A minibinder against an alphaproteobacterial carrier domain-containing protein

The target, a carrier domain-containing protein from Alphaproteobacteria: MITEDKVISIVSAALEVDKNSININTKSSDILEWDSLGHLAILSKISEEIGDQYNESQELAASTSIKEILDCLNRCSNAFVKN

The starting binder, 70 residues long: SPGELKIANLAYDEAKRIAELKKAGHVDEAIRRAKKLKGIALFLLKKVKDPEILRIKGQSLSILDDVINN

In silico complex, binder last:
């Protein structure tokens, strides 16, 4: 189970912003550093720290908020084992 | 995979933006961003086998290398 704090830590590290400047309600449009390059940096950090199976997730690649990333990480894990 | 295709397309679009940034005179920032994006794209797409995704990856890397070196 991926926690809210883990996602916030990954995103803040990837964007090189203060961890306290983001929360569960933060969207990519709220942060200048969360542009296309910033998003790819986030995906890279997720792949490195959690697992590269998420590189195959279109939903994660298209996500635009902390909440969407959190939901996708927990749902995508279930999707890979679903059947 | 659809995710890898999305990543490749994001990298390609950003590579074009970085090239535009350099043309607009922001050379140091463009080079810094190009180096960062190159590393990320190589890492995220390291296991890609789909020929079309590999073509997009290659086009992105070519743009980024041009920004860095020229």
């Amino acid at each position: 189970m991926i926690t809210e704090d883990k996602v916030i830590s990954i995103v803040s590290a990837a964007l090189e912003v203060d961890k306290n400047s983001i929360n569960i309600n933060t969207k990519s449009s709220d942060i200048l550093e969360w542009d296309s390059l910033g998003h790819l940096a986030i995906l890279s950090k997720i792949s490195e720290e959690i697992g590269d199976q998420y590189n195959e997730s279109q939903e994660l690649a298209a996500s635009t908020s902390i909440k969407e990333i959190l939901d996708c990480l927990n749902r995508c894990s279930n999707a890979f084992v679903k059947n | 995979s659809p995710g890898e295709l999305k990543i490749a397309n994001l990298a390609y679009d950003e590579a074009k933006r970085i090239a535009e940034l350099k043309k607009a005179g922001h050379v140091d920032e463009a080079i810094r961003r190009a180096k960062k994006l190159k590393g990320i794209a190589l890492f995220l797409l390291k296991k890609v086998k789909d020929p079309e995704i590999l073509r997009i990856k290659g086009q992105s890397l070519s743009i980024l290398d041009d920004v860095i070196n020229n």

The site is mostly helical. Target Leu37, Leu40 and Leu43 form a hydrophobic strip, with Asp35 at one end and Asp52, Asn55, Glu56 and Gln58 toward the other. The binder lays its first two helices across it. All structures and binding outcomes here are computed predictions, and none comes from an assay.

Each design makes a few swaps in the running best, initially the starting binder. Swaps carry forward only when their design becomes the running best.

Once R33K and L44G are introduced, the binder is predicted to become far weaker. Binder Arg33 forms a salt bridge with target Asp35, which the shorter lysine loses despite its matching charge. Glycine keeps the backbone hydrogen bond to target Asn55 but gives up the leucine's packing against target Leu43 and Ser44, and may also destabilize the helix. Either swap could account for the drop.

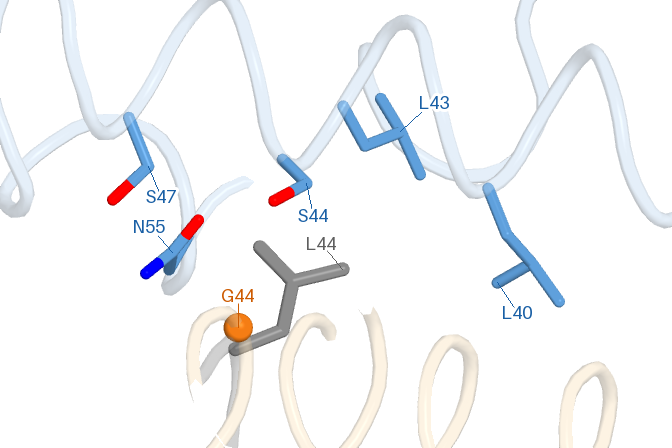
L44G beside target Leu43, Ser44 and Asn55, with the old side chain in gray, the new in orange and target residues in blue. These views use one predicted model apiece and draw its polar contacts as dashes; the text follows the consensus of the predictions, so the two can differ.

The complex with the binder bearing S1E and E14R is predicted to be far looser than with the running best. Originally, binder Ser1 touches target Glu56, and binder Glu14 rests on target Ser36 and Leu37, close to Asp35. Arginine looks a natural partner for that aspartate, but the variant cannot be placed reliably on the target, so no contacts explain the result.

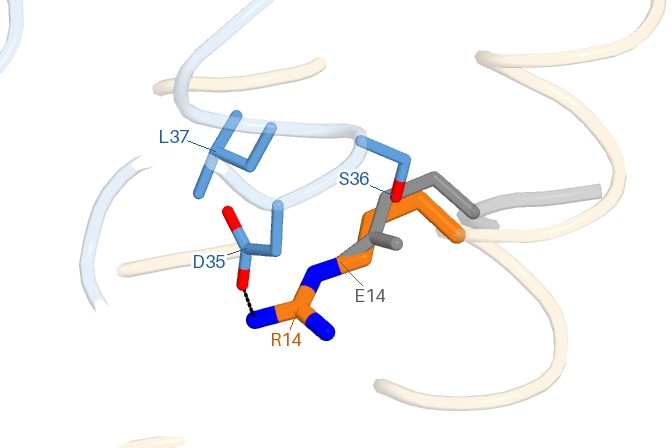
E14R with target Asp35, Ser36 and Leu37.

The variant with I7K and L37A has lower predicted affinity than the running best. Lysine keeps the isoleucine's contacts with target Leu43 and Asn55 and adds hydrogen bonds to the latter. Alanine, however, hardly reaches target Leu37, and binder Leu44 loses its backbone bond to target Asn55. The new polar contacts apparently do not repay these losses.

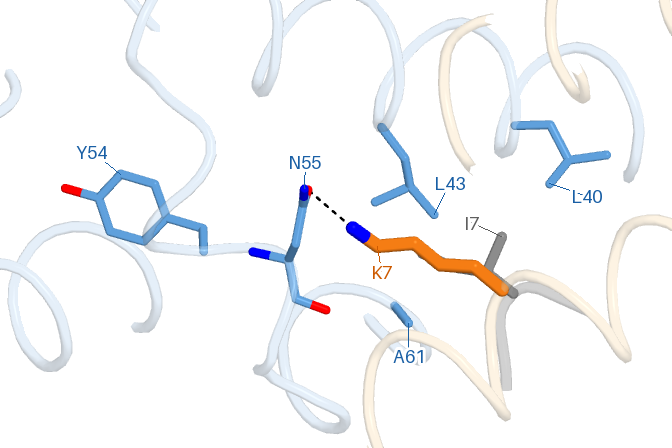
I7K with target Leu40, Leu43 and Asn55.

With P2N and I7Y in place, predicted binding weakens. Asparagine touches target Gln58 as the proline does. Tyrosine extends to target Ala61 and hydrogen bonds to the target backbone at Tyr54 and Asn55, but binder Glu4 loses its own backbone bond there, and packing on target Ser36 and Ser44 thins. The larger ring may nudge the binder out of position.

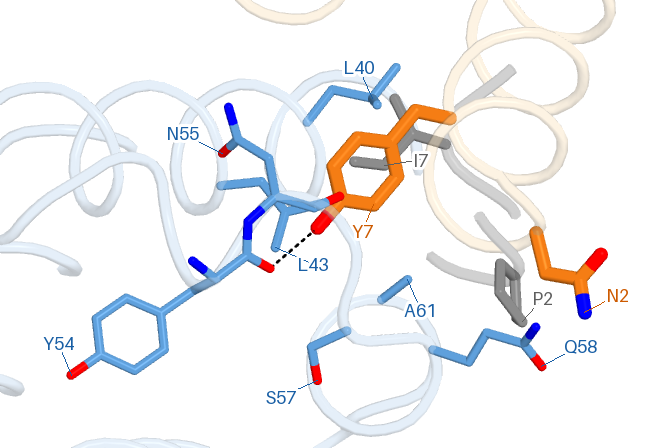
I7Y and P2N with target Tyr54, Asn55, Gln58 and Ala61.

The complex formed with S1E, L37Y and K47D is expected to be far looser. It has no dependable modelled arrangement, so only the old contacts offer clues. Binder Lys47 pairs with target Asp52, which an aspartate would probably repel. The new glutamate could likewise repel target Glu56, and tyrosine may crowd target Leu37.

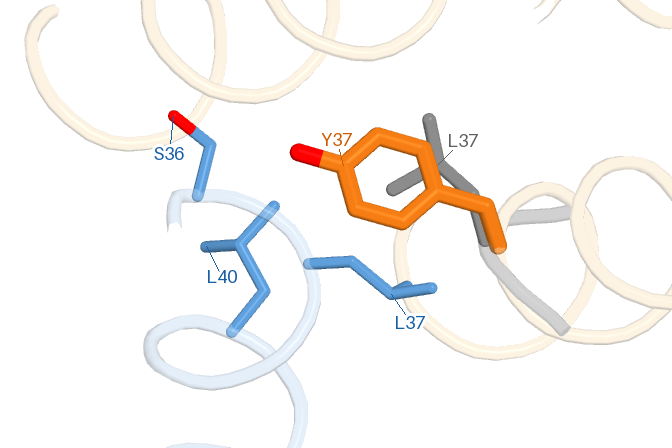
L37Y with target Ser36, Leu37 and Leu40.

For S1D with L44Q, computed affinity is far lower. Aspartate brings a negative charge close to target Glu56, while glutamine keeps only the leucine's contact with target Ser44. Binder Gly3 and Glu4 lose their backbone hydrogen bonds to target Glu56 and Asn55, suggesting that the start of the first helix comes loose. A new bond from binder Lys36 to the backbone of target Ala14 does not compensate.

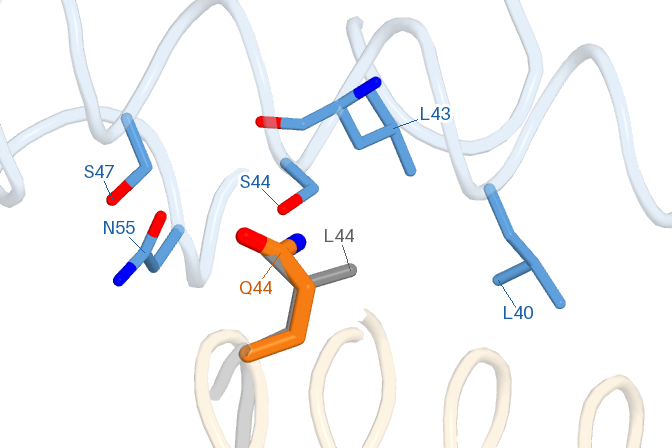
L44Q with target Leu43, Ser44 and Asn55.

Once L10Y, L37Q and I40Y are introduced, the binder is predicted to be far weaker. The three original side chains cover target Leu37, Leu40, Ala41 and Ser44. Two bulky rings and a polar amide plausibly spoil this largely hydrophobic fit, though the variant's placement is too uncertain to show how.

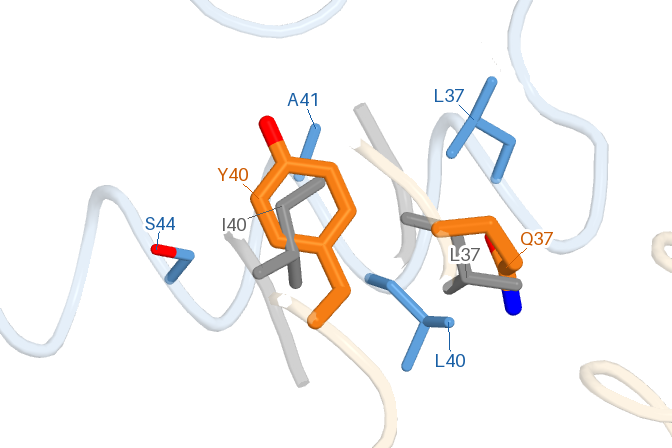
I40Y and L37Q with target Leu37, Leu40, Ala41 and Ser44.

The complex with the binder bearing P2S and L44M is predicted to be tighter, and this design becomes the running best. Serine still touches target Gln58. Methionine preserves both the packing on target Leu43 and Ser44 and the backbone bond to target Asn55. Its flexible chain may fit more comfortably, but a few contacts elsewhere disappear, and the contacts do not clearly explain the gain.

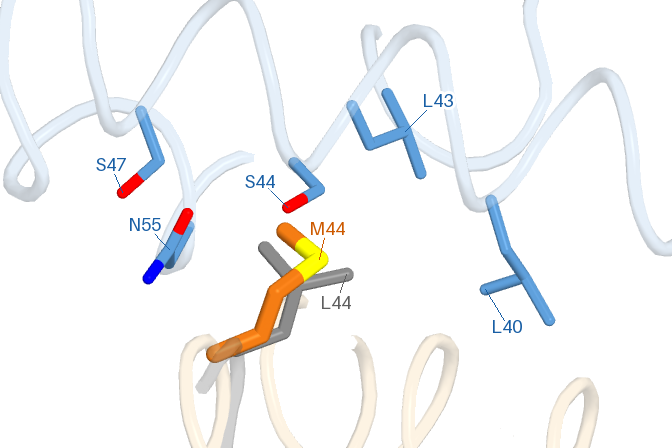
L44M with target Leu43, Ser44 and Asn55.

The variant with I7Y and R33N has far lower predicted affinity than the new running best. Asparagine stays against target Leu37 but loses the salt bridge to target Asp35. Tyrosine gains contact with target Leu43, yet binder Gly3 and Glu4 both lose their backbone bonds to the target. Both designs containing binder Tyr7 thus disturb this backbone pairing.

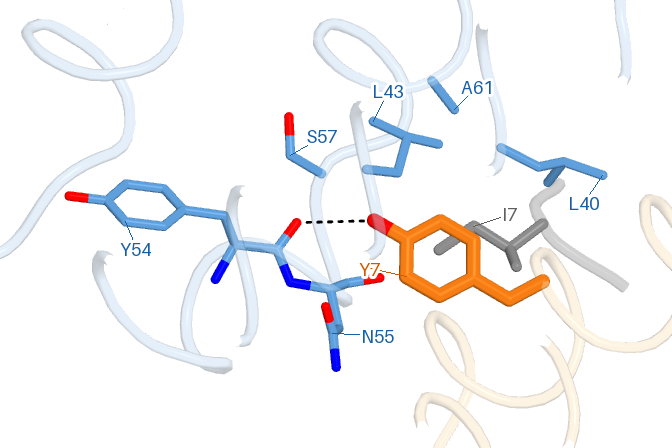
I7Y with target Leu43, Tyr54 and Asn55.

With S1I and F43A, modelled binding becomes far weaker. Binder Phe43 lies over target Ser47 and Glu48, whereas alanine makes no lasting contact. Isoleucine only grazes target Glu56, where the serine rests. Losing the ring's broad surface is a likely cause, although the two swaps are not tested apart.

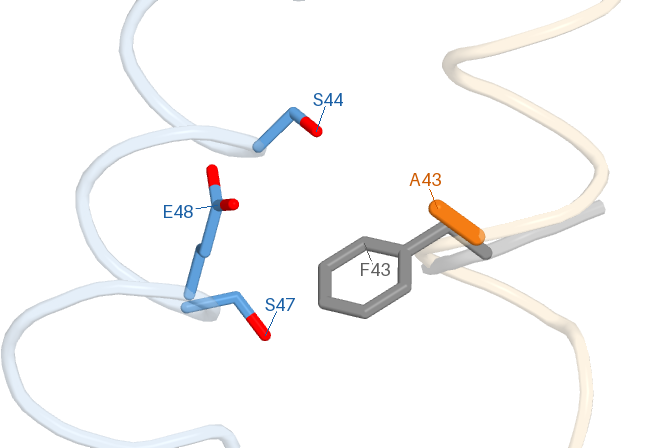
F43A with target Ser44, Ser47 and Glu48.

The complex formed with K6T, L10M and I18L is expected to be tighter, and all three swaps join the running best. Threonine keeps the lysine's contact with target Ala61 and adds packing and a hydrogen bond to target Gln58. Methionine stays on target Leu40 and also reaches His39 beside it. Binder residue 18 has no consistent target contact before or after, so the other two swaps are the likelier contributors.

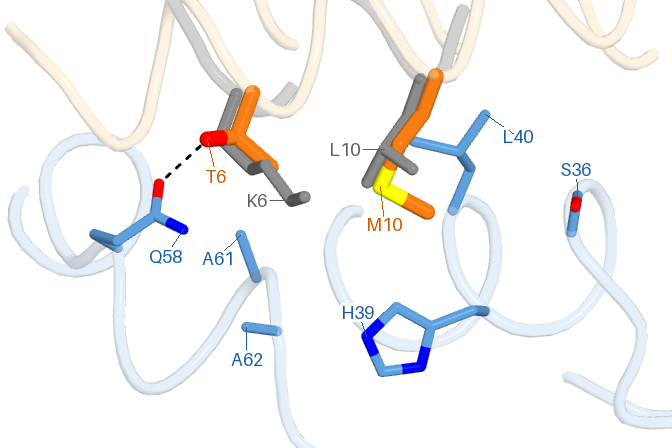
L10M and K6T with target His39, Leu40, Gln58 and Ala61.

For E4Y with A11M, computed affinity is higher, and both swaps carry forward. Tyrosine retains the backbone bond to target Asn55 and lies against target Glu56, where the glutamate places a like charge. Methionine settles on target Leu40, which alanine scarcely reaches. Less repulsion and fuller packing probably outweigh the loss of binder Met44's backbone bond to target Asn55.

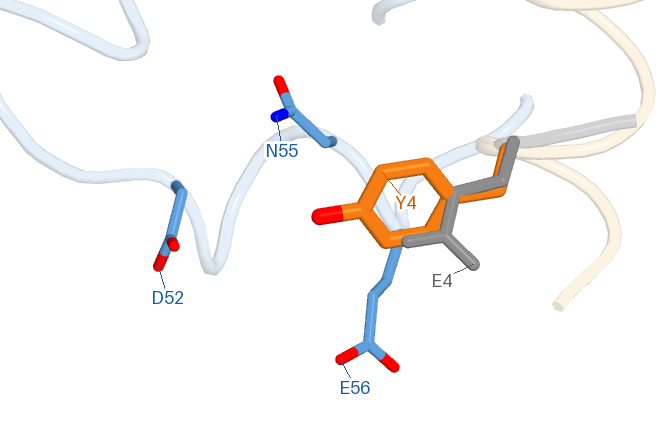
E4Y with target Asp52, Asn55 and Glu56.

Once Y4N and I40F are introduced, the binder is predicted to become far weaker. Asparagine holds the backbone bond but loses the tyrosine's packing on target Asn55 and Glu56. Phenylalanine keeps the isoleucine's contacts and adds target Leu37. That extra contact does not rescue the design, and the ring may be too large for the space.

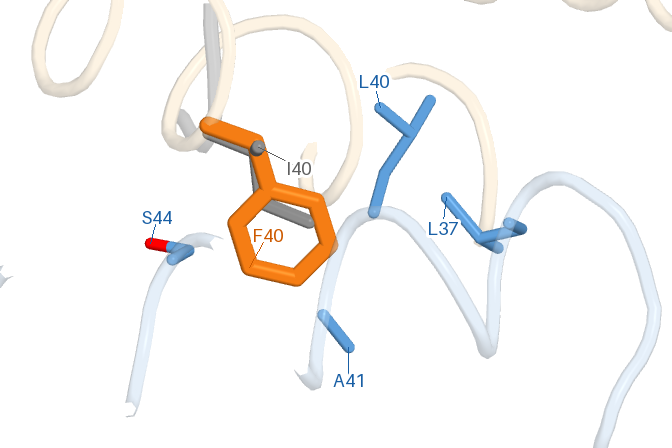
I40F with target Leu37, Leu40, Ala41 and Ser44.

The complex with the binder bearing S1N, I7M and I40F is predicted to be looser. Asparagine lets go of target Glu56, while methionine adds target Leu40 and phenylalanine again adds target Leu37. Touching more residues need not mean fitting better. The drop is smaller than in the previous design, hinting that losing binder Tyr4 matters there.

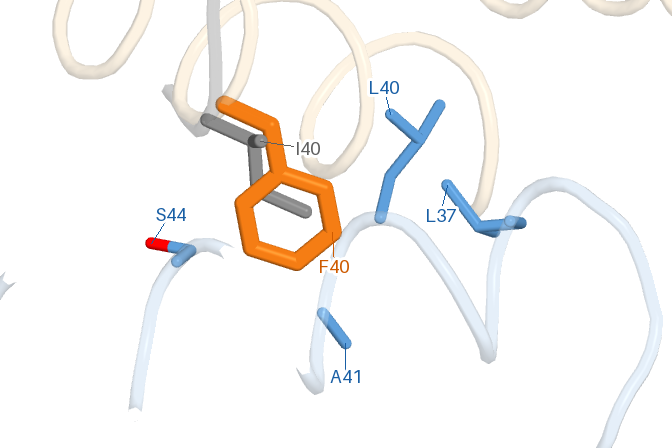
I40F among target Leu37, Leu40, Ala41 and Ser44.

The variant with Y4Q, M11L and R33I has far lower predicted affinity. Leucine still meets target Leu40, but glutamine loses the ring's packing on target Asn55 and Glu56, and isoleucine cannot pair with target Asp35. Binder Ile7 also slips off target Leu43. The missing ring and salt bridge are the likeliest causes, as each accompanies earlier large drops.

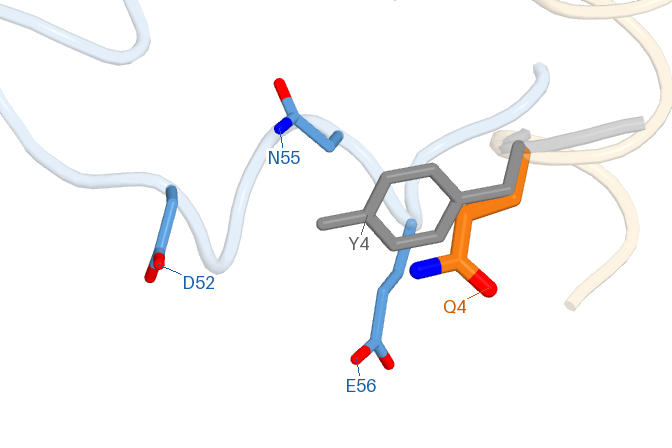
Y4Q with target Asp52, Asn55 and Glu56.

With R33L and I40S in place, modelled binding becomes far weaker. Leucine keeps contact with target Leu37 but forfeits the bridge to target Asp35. Serine just brushes target Ser44, leaving the isoleucine's place on target Leu40 and Ala41 unfilled. Binder Arg17 also loses its hydrogen bond to target Ser36, so this whole end of the interface appears to loosen.

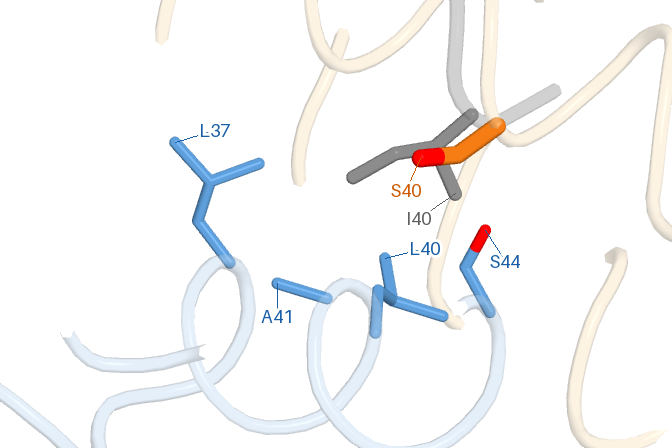
I40S with target Leu40, Ala41 and Ser44.

The complex formed with M44F and K47L is expected to be far looser. Phenylalanine adds target Ser47 and Asn55 to the methionine's contacts, but binder Ile7 parts from target Asn55 and binder Ser1 from target Glu56. Leucine removes the salt bridge with target Asp52. Crowding by the ring, the lost charge pair or both could be responsible.

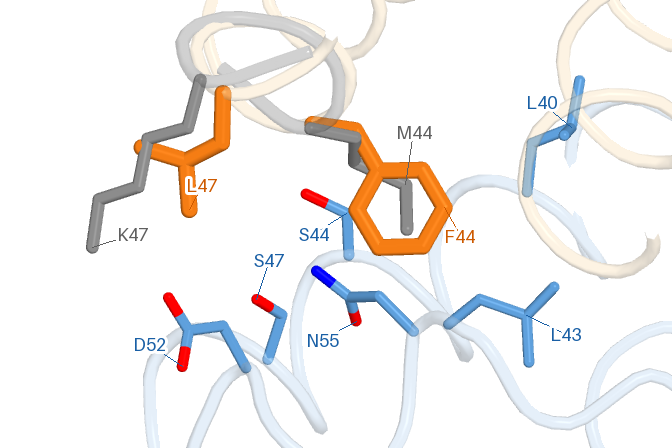
M44F and K47L with target Leu43, Ser47, Asp52 and Asn55.

For S1A with I7K, computed affinity is lower. Alanine makes only glancing contact with target Glu56. Lysine lies along target Leu40 and Leu43 and bonds to the backbone of target Asn55, while binder Tyr4 loses its backbone bond to that residue. The exchange seems unprofitable, perhaps because it brings a charge beside the leucines.

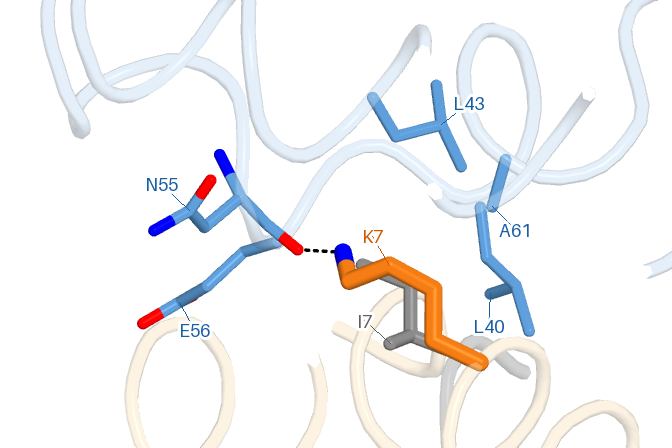
I7K with target Leu40, Leu43, Asn55 and Glu56.

Once Y4E and K47R are introduced, the binder is predicted to be weaker. Arginine preserves the salt bridge with target Asp52, whereas glutamate gives up packing on target Glu56 and restores the like charge beside it. With binder Met11 still present, this suggests that the tyrosine helps in its own right, although a cost from arginine cannot be excluded.

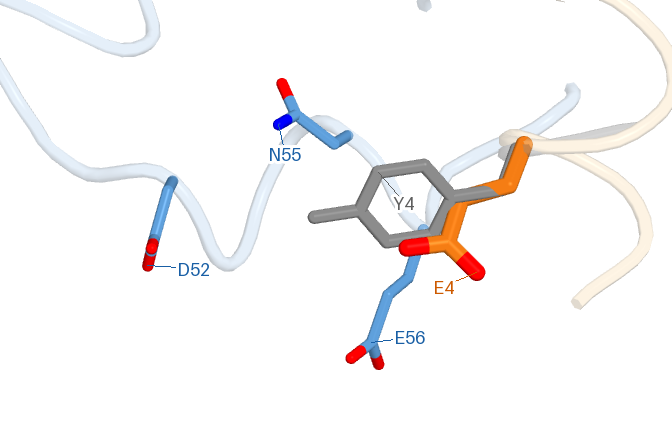
Y4E with target Asp52, Asn55 and Glu56.

The best design overall carries P2S, E4Y, K6T, L10M, A11M, I18L and L44M. It is predicted to bind far better than the starting binder, and its interface is modelled with confidence. In that model binder Lys36 forms a salt bridge with target Glu16, and binder Thr6 touches target Ala61 without the earlier bond to target Gln58.

Its sequence: SSGYLTIANMMYDEAKRLAELKKAGHVDEAIRRAKKLKGIALFMLKKVKDPEILRIKGQSLSILDDVINN

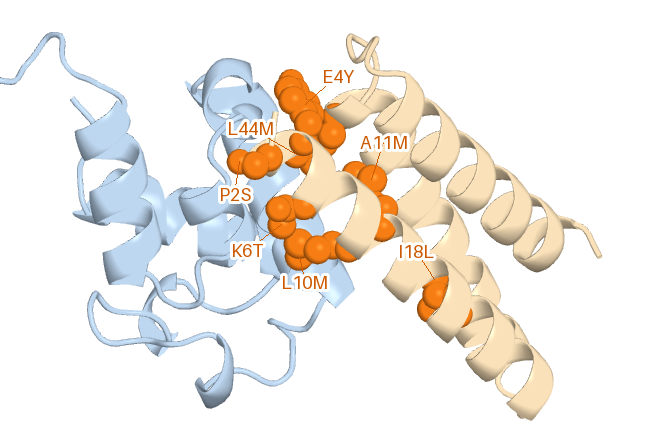
The whole final complex, with the target in pale blue, the binder in pale orange and side chains that differ from the start as orange spheres.

Against this target, the predictions favor medium-sized, nonaromatic hydrophobic side chains over the leucine strip. Binder Met10, Met11 and Ile40 cover target Leu40, binder Ile7 and Met44 cover target Leu43, and binder Leu37 meets the target's own Leu37. Aromatic rings are favored toward the edge, with binder Tyr4 on target Asn55 and Glu56 and binder Phe43 on target Ser47 and Glu48.

Around this core, the predictions favor positive charges paired with the target's aspartates: arginine at binder position 33 for Asp35, and lysine at binder position 47 for Asp52. Every design that replaces Arg33 fares far worse, even with lysine. They also favor keeping binder Ser1 and the backbone bonds from binder residues 3 and 4 to target Glu56 and Asn55.

Because swaps always come in groups, the case against any single one is an inference. The predictions nonetheless point away from acidic residues at binder positions 1, 4 and 47, from rings at 7, 10, 37, 40 and 44, and from small or polar replacements for the side chains that cover the target's leucines.